# Side-chain changes in a nanobody designed against a DUF2288 protein

The starting design is a 122-residue nanobody directed at a DUF2288 domain-containing protein from Pseudomonadota.

Target sequence: MADSPEQLRARLEAETGPISWSELERHFARGVVIHVARELDLVEVAARMVEDDKDTMTSWLDTGQVNPATDEQARDWQDRSARFRAVVAAPWVVVQEQ

Starting nanobody: QVQLVESGGGLVQAGGSLRLSCAASGSISSFYAVGWYRQAPGKQRELVAVIFSNGVTNYADSVEGRSTISSDNAKNTVYLQLSSLKPEDTAVYYCNAESLSVRGGLRSYEYWGQGTQVTVSS

Backbone model:
Amino acid sequence: MADSPEQLRARLEAETGPISWSELERHFARGVVIHVARELDLVEVAARMVEDDKDTMTSWLDTGQVNPATDEQARDWQDRSARFRAVVAAPWVVVQEQ
Amino acid sequence: QVQLVESGGGLVQAGGSLRLSCAASGSISSFYAVGWYRQAPGKQRELVAVIFSNGVTNYADSVEGRSTISSDNAKNTVYLQLSSLKPEDTAVYYCNAESLSVRGGLRSYEYWGQGTQVTVSS
């Protein structure tokens, strides 16, 4: 049973929290990390993923505002010990750098 | 502390099938992911299959099309059905449960079973 749009956003907001690269790395190795650009709303992106909004997701992927994490990004994050806000839209771990 | 107990392993001929079971001492519906890994002699432990809390499943290429992972939340048990078994499937199979905590930061906590041997004879 799917939540209403308002209920979904509230749940995702409550489940958002910080994550360090050292904790994120295990999820990156599993291929489930999705990076979100700073200008986007992390929770809104996660909500579009849960609701399978293909048109919106395609637009963000085409502009590079949302991307599956790359090896180059991971090396940069490791070098800088980057920290993120994260929310889970299972199986995806959706992250935005702080 | 969560305990995981695997069962269902054994000796089977190539082409055969087995169903592995992973019984948990606590509720499996509270885990982010429950999965099966295997380790053959002289090799690193590798993912076989995983089922996430939302019901999505993922399979290693080596077993895709020949395996099914499923859960029975009432019995706190996750199953791995293996079919069309090959000698290269011979390994110790381990159950893994992963929980995520968002309080104070997103953290993973893993629990492992002791393993069950699967041996596939040619």

Each chain is numbered sequentially, without an antibody numbering scheme. All structures here, and every gain, loss or tie, are computed estimates, not measurements.

The binder's Tyr32 in CDR1 and Phe52, Asn54 and Val56 in CDR2 gather around the target's Ala90–Pro91 loop. In CDR3, Leu100 and Leu106 cover the target's strand residue Val88, and Val102 meets its Glu15. The binder's Glu98 and Glu110 form salt bridges with Arg30 and Arg26 on a target helix.

Each step alters the baseline, the best design so far. Changed residues always belong to the binder, and the residues they contact to the target.

## Step 1: Val32, Ala100, Leu105 and Phe106

With valine in place of Tyr32, alanine for Leu100, leucine for Gly105 and phenylalanine for Leu106, I would call the variant a predicted loser. It cannot be placed reliably on the target. Three of the replaced residues covered Val88, and shrinking two of them probably weakens that hydrophobic contact.

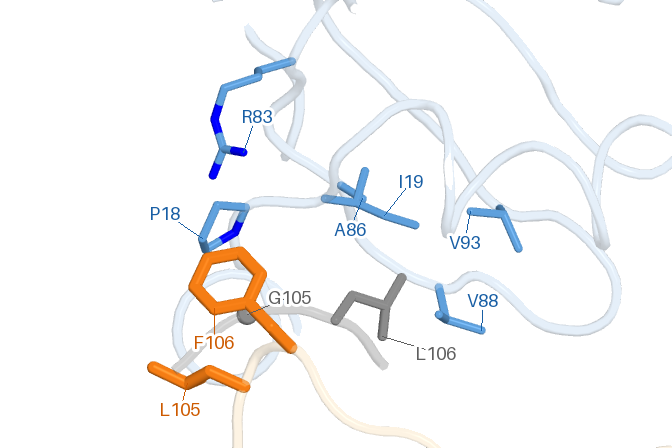
Phe106 and Leu105 overlaid on the earlier pose near target Pro18, Ile19 and Val88, with old side chains gray, new ones orange and target residues blue. Throughout, dashed lines are the polar contacts of just the one model drawn; the text follows the consensus of the predictions, so the two can differ.

## Step 2: Arg98 and Tyr110

The variant with arginine in place of Glu98 and tyrosine in place of Glu110 looks like a worse binder in the predictions. No dependable pose emerges. Both salt-bridging carboxylates are gone, and the added positive charge may repel the target's Arg30.

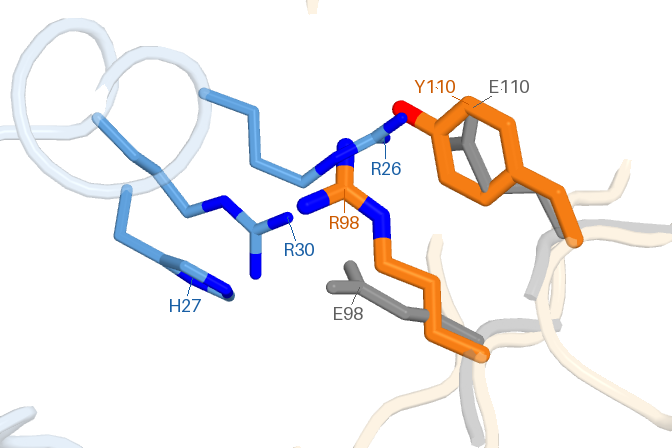
Arg98 and Tyr110 overlaid on the earlier pose beside target Arg26, His27 and Arg30.

## Step 3: Trp54 and Met106

With tryptophan in place of Asn54 and methionine in place of Leu106, predicted affinity goes down. Asn54 hydrogen-bonded to the Ala90 backbone, and Leu106 lay against Ile19 and Val88. The new pose is too uncertain to show which change matters.

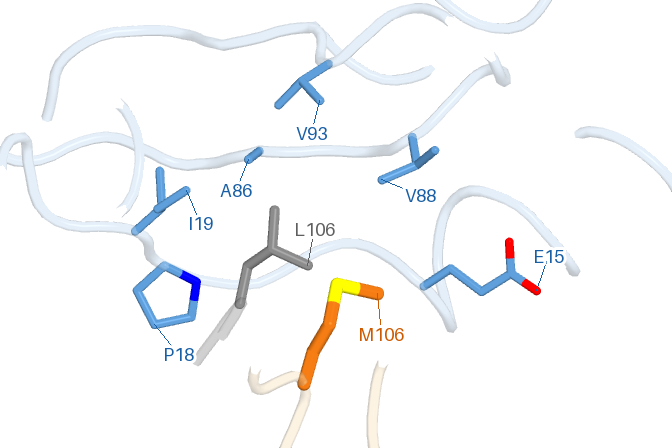
Met106 overlaid on the earlier pose near target Ile19 and Val88.

## Step 4: Ile52 and Ile105

Modelling isoleucine in place of both Phe52 and Gly105 suggests poorer binding, again without a settled pose. The ring that rested on Pro91 is lost, while a branched side chain may constrain CDR3 where glycine only grazed Pro18.

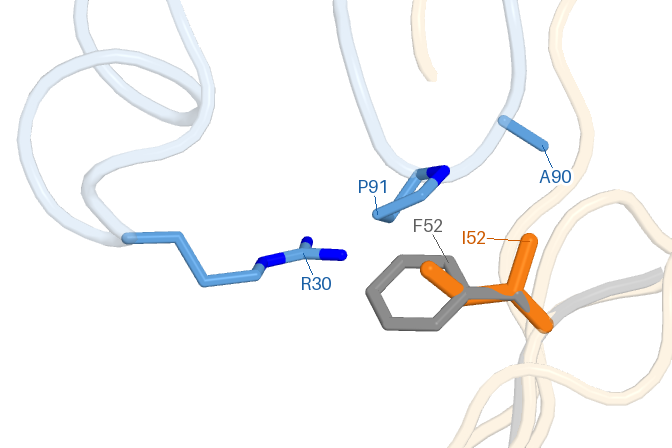
Ile52 overlaid on the earlier pose near target Arg30, Ala90 and Pro91.

## Step 5: Ile56 and Gly107

I would call isoleucine in place of Val56, with glycine in place of Arg107, about neutral for predicted binding. Isoleucine keeps valine's contact with Pro91, and the arginine only brushed Glu23, so little seems at stake. The baseline stays.

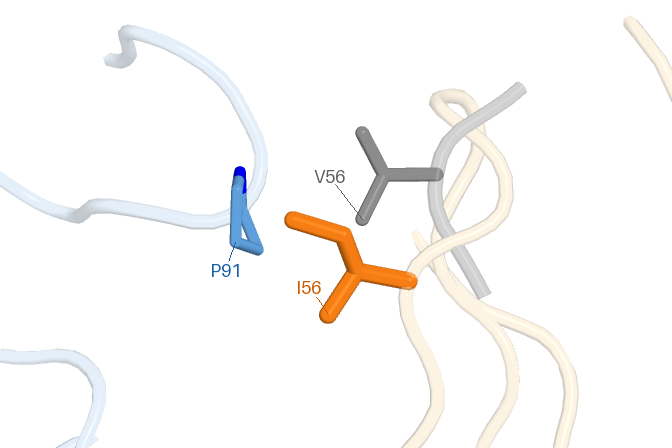
Ile56 beside target Pro91.

## Step 6: Tyr54 and Phe106

The variant with tyrosine in place of Asn54 and phenylalanine in place of Leu106 is predicted to bind better, and becomes the baseline. Tyr54 stays against Ala90 without asparagine's hydrogen bond. Phe106 loses the backbone bond to Pro18 but adds Gly17 and Ala86 to the Ile19 and Val88 contacts. The binder's Leu47, Val50 and Phe52 now meet Arg30. Broader packing plausibly outweighs the lost bonds.

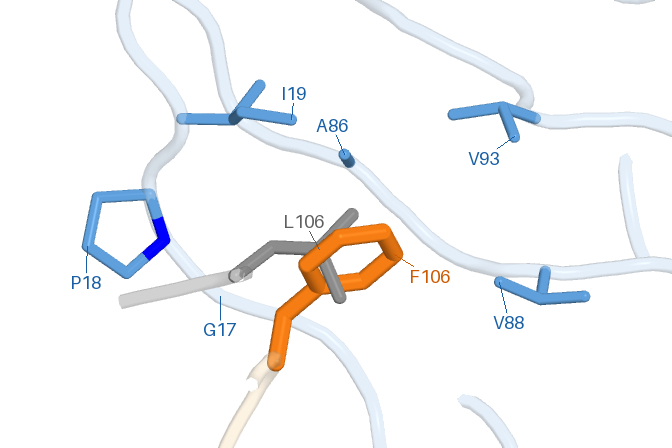
Phe106 among target Gly17, Ile19, Ala86 and Val88.

## Step 7: Thr32 and Lys108

With threonine in place of Tyr32 and lysine in place of Ser108, predicted affinity falls sharply and the pose becomes uncertain. Threonine is probably too short to reproduce tyrosine's packing and hydrogen bond at Pro91. Lysine brings positive charge where serine bonded to Arg26.

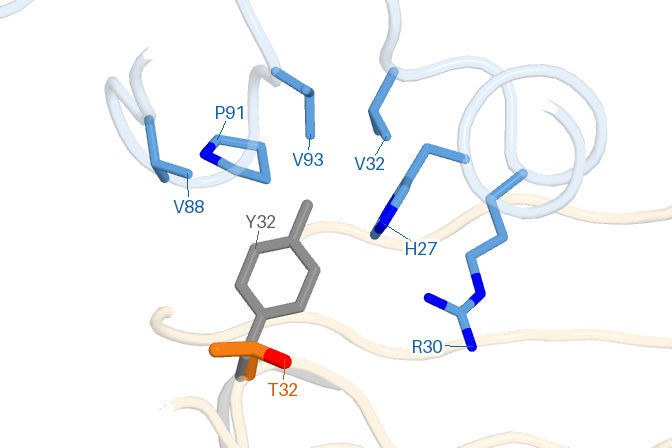
Thr32 overlaid on the earlier pose near target Val88 and Pro91.

## Step 8: Asn54, Ile56, Leu106 and Ser107

Modelling asparagine in place of Tyr54, isoleucine for Val56, leucine for Phe106 and serine for Arg107 suggests much poorer binding, with no trustworthy pose. Removing the two rings that lay on Ala90 and the target strands is the likely cause, since changes at 56 and 107 were tolerated earlier.

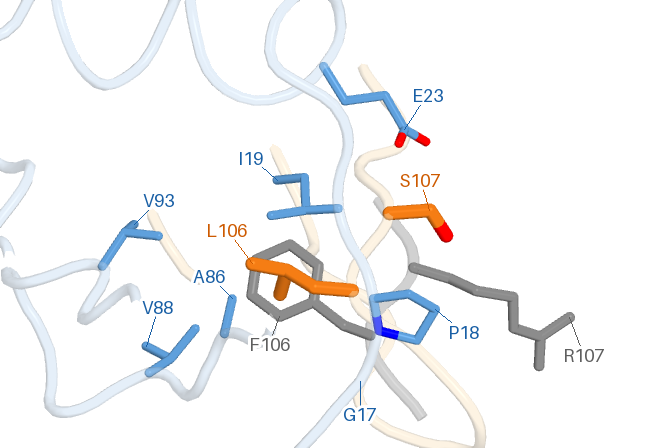
Leu106 and Ser107 with target Ile19, Glu23 and Val88.

## Step 9: Ala103 and Leu106

I would call alanine in place of Arg103, with leucine in place of Phe106, a heavy predicted loss. The binder finds no clear position. Arg103 had no stable contact, which points to the loss of phenylalanine's strand packing, although an indirect role for the arginine remains possible.

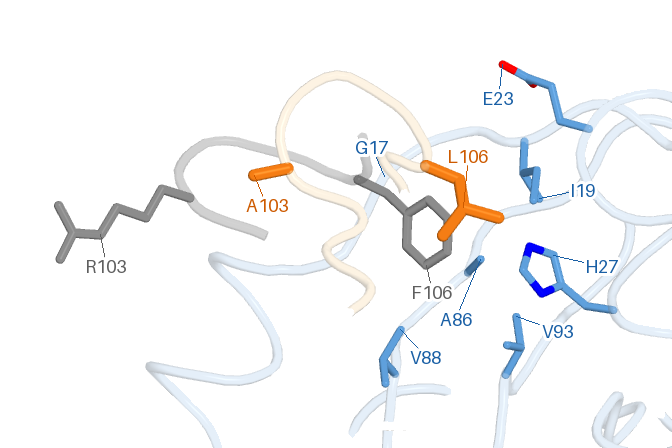
Leu106 and Ala103 with target Gly17, Ile19, Ala86 and Val88.

## Step 10: Glu50, Tyr52, Asp98 and His102

The variant with glutamate in place of Val50, tyrosine for Phe52, aspartate for Glu98 and histidine for Val102 looks like a worse binder in the model. Glu50 gains a salt bridge to Arg30, Asp98 keeps those to Arg26 and Arg30, and His102 still meets Glu15. However, binder positions 47 and 52 leave Arg30, and Val56 leaves Pro91. The added charge pair apparently fails to repay this packing.

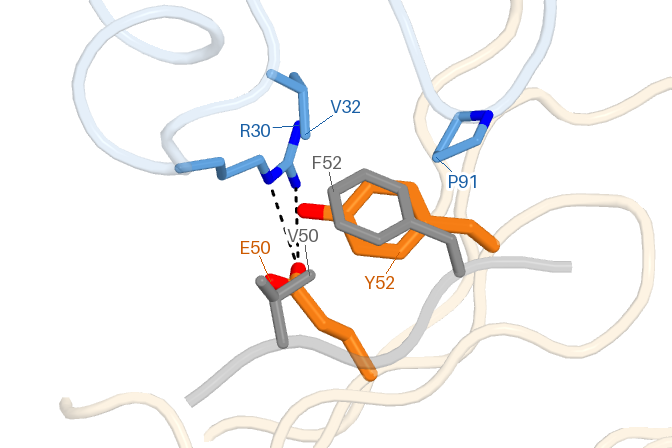
Tyr52 and Glu50 with target Arg30, Val32 and Pro91.

## Step 11: Asn52 and Pro108

With asparagine in place of Phe52 and proline in place of Ser108, predicted affinity drops steeply and no reliable pose remains. A small amide is unlikely to replace a ring spanning the target's Arg30, Val32 and Pro91. Proline removes the hydroxyl available to Arg26 and may distort CDR3.

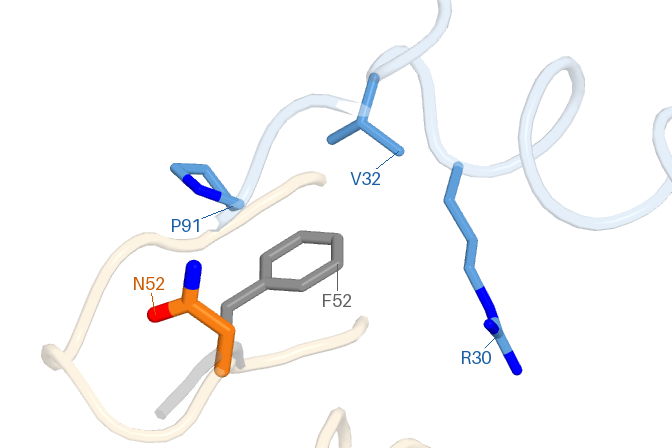
Asn52 overlaid on the earlier pose near target Arg30, Val32 and Pro91.

## Step 12: Thr50, Leu58, Tyr106 and Leu108

Modelling threonine in place of Val50, leucine for Asn58, tyrosine for Phe106 and leucine for Ser108 suggests much better binding, and all four carry forward. The pose shifts. Tyr106 keeps Ile19, reaches Glu23 and His27, and hydrogen-bonds to the histidine, while the binder's Val102 takes over Gly17 and Ala86. Thr50 has no lasting contact. Leu58 and Leu108 trade hydrogen bonds for packing on Arg30 and Arg26, whose long aliphatic stems can suit leucine. No single change can be credited.

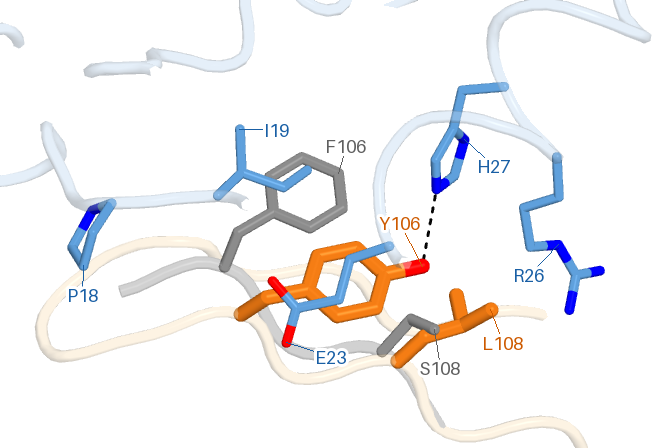
Tyr106 and Leu108 near target Ile19, Glu23, Arg26 and His27, with the old binder overlaid on the new pose.

## Step 13: Glu32 and Phe108

I would call glutamate in place of Tyr32, with phenylalanine in place of Leu108, a large predicted loss. Tyrosine covered Val88, Ala90 and Pro91 and bonded to the proline's backbone, whereas glutamate only skims this nonpolar patch. Phe108 keeps Arg26 and adds His27, so position 32 is the likelier cause.

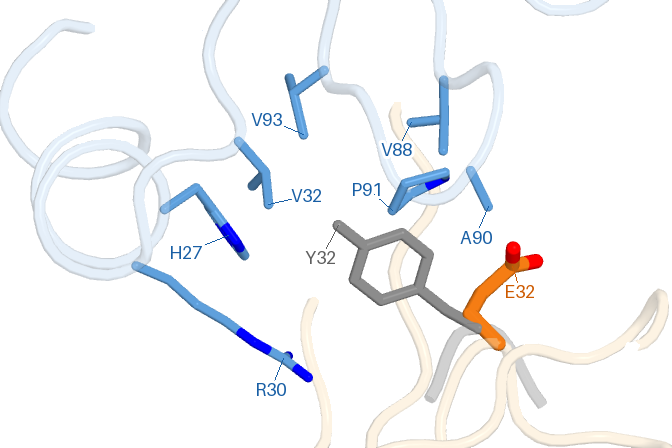
Glu32 with target Val88, Ala90 and Pro91.

## Step 14: Thr53 and His106

The variant with threonine in place of Ser53 and histidine in place of Tyr106 is predicted to be a far worse binder. Position 53 remains marginal beside Ala90. The smaller, more polar histidine loses the His27 bond and scarcely reaches Ile19 or Glu23, which probably explains the decline.

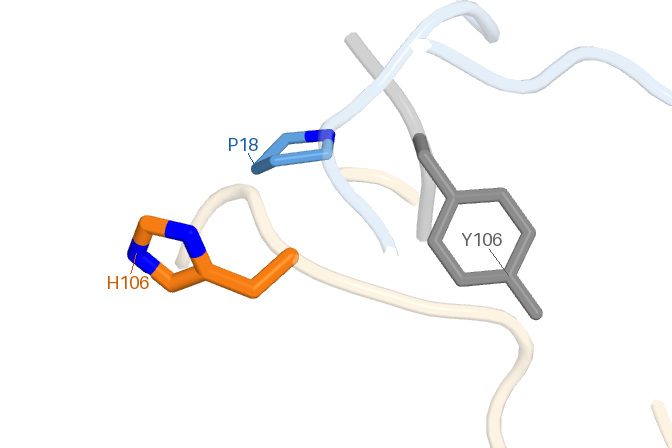
His106 near target Pro18, with the old binder overlaid on the new pose.

## Step 15: Tyr52 and Leu106

With tyrosine in place of Phe52 and leucine in place of Tyr106, predicted affinity goes up, giving a new baseline. The pose shifts again. Leu106 nestles among Ile19, Leu24, His27 and Val93, and its backbone bonds to His27. Tyr52 trades Arg30 for Ala90 while keeping Pro91. The binder's Tyr32 picks up Arg30, though Glu98 loses its salt bridge there. Both changes appeared separately in losing variants, so their value seems to depend on the surrounding residues and pose.

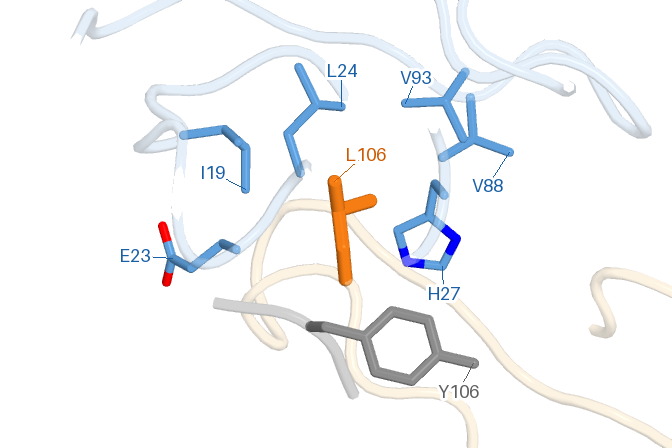
Leu106 among target Ile19, Leu24, His27 and Val93, with the old binder overlaid on the new pose.

## Step 16: Phe52 and Arg54

Modelling phenylalanine in place of Tyr52 and arginine in place of Tyr54 suggests far poorer binding. Tyr54 lay on the target's Val50 and Ala89, but arginine moves to Ala90 and bonds to its backbone. In the shifted pose, Phe52 returns to Arg30 and Tyr32 lets go of it. Glu98 regains two salt bridges, apparently too little compensation.

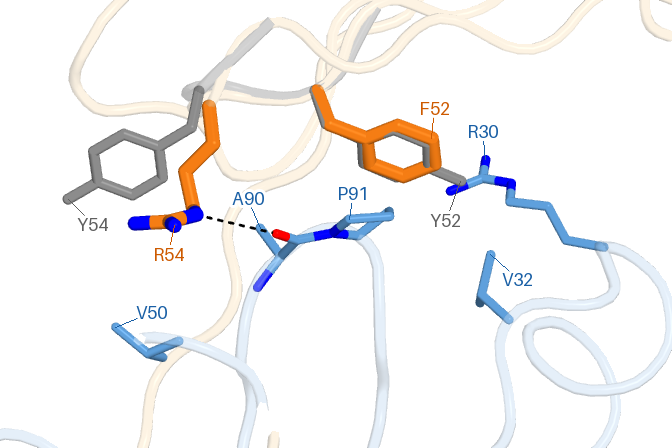
Arg54 and Phe52 near target Arg30, Val50, Ala90 and Pro91, with the old binder overlaid on the new pose.

## Step 17: Gln54, Ile100, Arg105 and Tyr106

I would call glutamine in place of Tyr54, isoleucine for Leu100, arginine for Gly105 and tyrosine for Leu106 a large predicted loss. As the pose shifts, Gln54 exchanges the target's Val50 and Ala89 for Ala90, and Tyr106 misses Leu24 and Val93. Ile100 adds Val88, while Arg105 only brushes Pro18. Glu98's salt bridges return, but the lost hydrophobic contacts probably matter more.

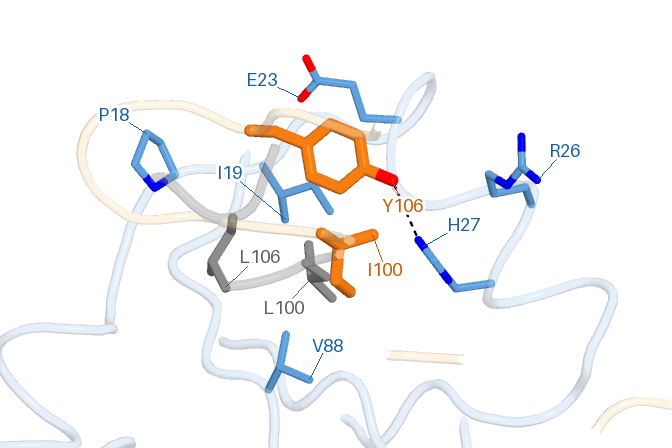
Tyr106 and Ile100 near target Ile19, Glu23, His27 and Val88, with the old binder overlaid on the new pose.

## The final design and what the target favors

The best design comes from step 15 and is predicted to bind far better than the start, with a confidently modelled interface. It carries Thr50, Tyr52, Tyr54, Leu58 and Leu108, and has returned to leucine at 106.

Final nanobody: QVQLVESGGGLVQAGGSLRLSCAASGSISSFYAVGWYRQAPGKQRELVATIYSYGVTLYADSVEGRSTISSDNAKNTVYLQLSSLKPEDTAVYYCNAESLSVRGGLRLYEYWGQGTQVTVSS

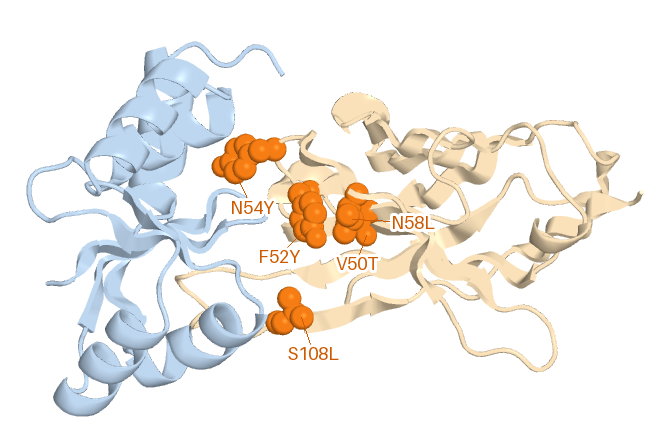
The final complex, with the target pale blue, the binder pale orange and side chains that differ from the start as orange spheres.

The predictions favor aromatic side chains around the target's Val88–Pro91 stretch, although changes always came in groups and individual roles are inferred. The binder's Tyr32 packs there while hydrogen-bonding to Arg30 and the Pro91 backbone. Tyr52 covers Ala90 and Pro91, and Tyr54 reaches the target's Val50 and Ala89. Position 56 suits a branched aliphatic residue against Pro91.

In CDR3, the predictions favor hydrophobic side chains: Leu100 on His27, Val102 on the target strands, and Leu106 between Ile19, Leu24, His27 and Val93. Phenylalanine and tyrosine served at 106 in earlier poses, so the best shape depends on how the binder sits.

The predictions argue against small or charged residues at 32, losing the ring at 52, charged or amide side chains at 54, and histidine at 106. Positive charge facing the target's Arg26 and Arg30 also appears unfavorable, yet salt bridges to these arginines do not seem worth sacrificing close packing.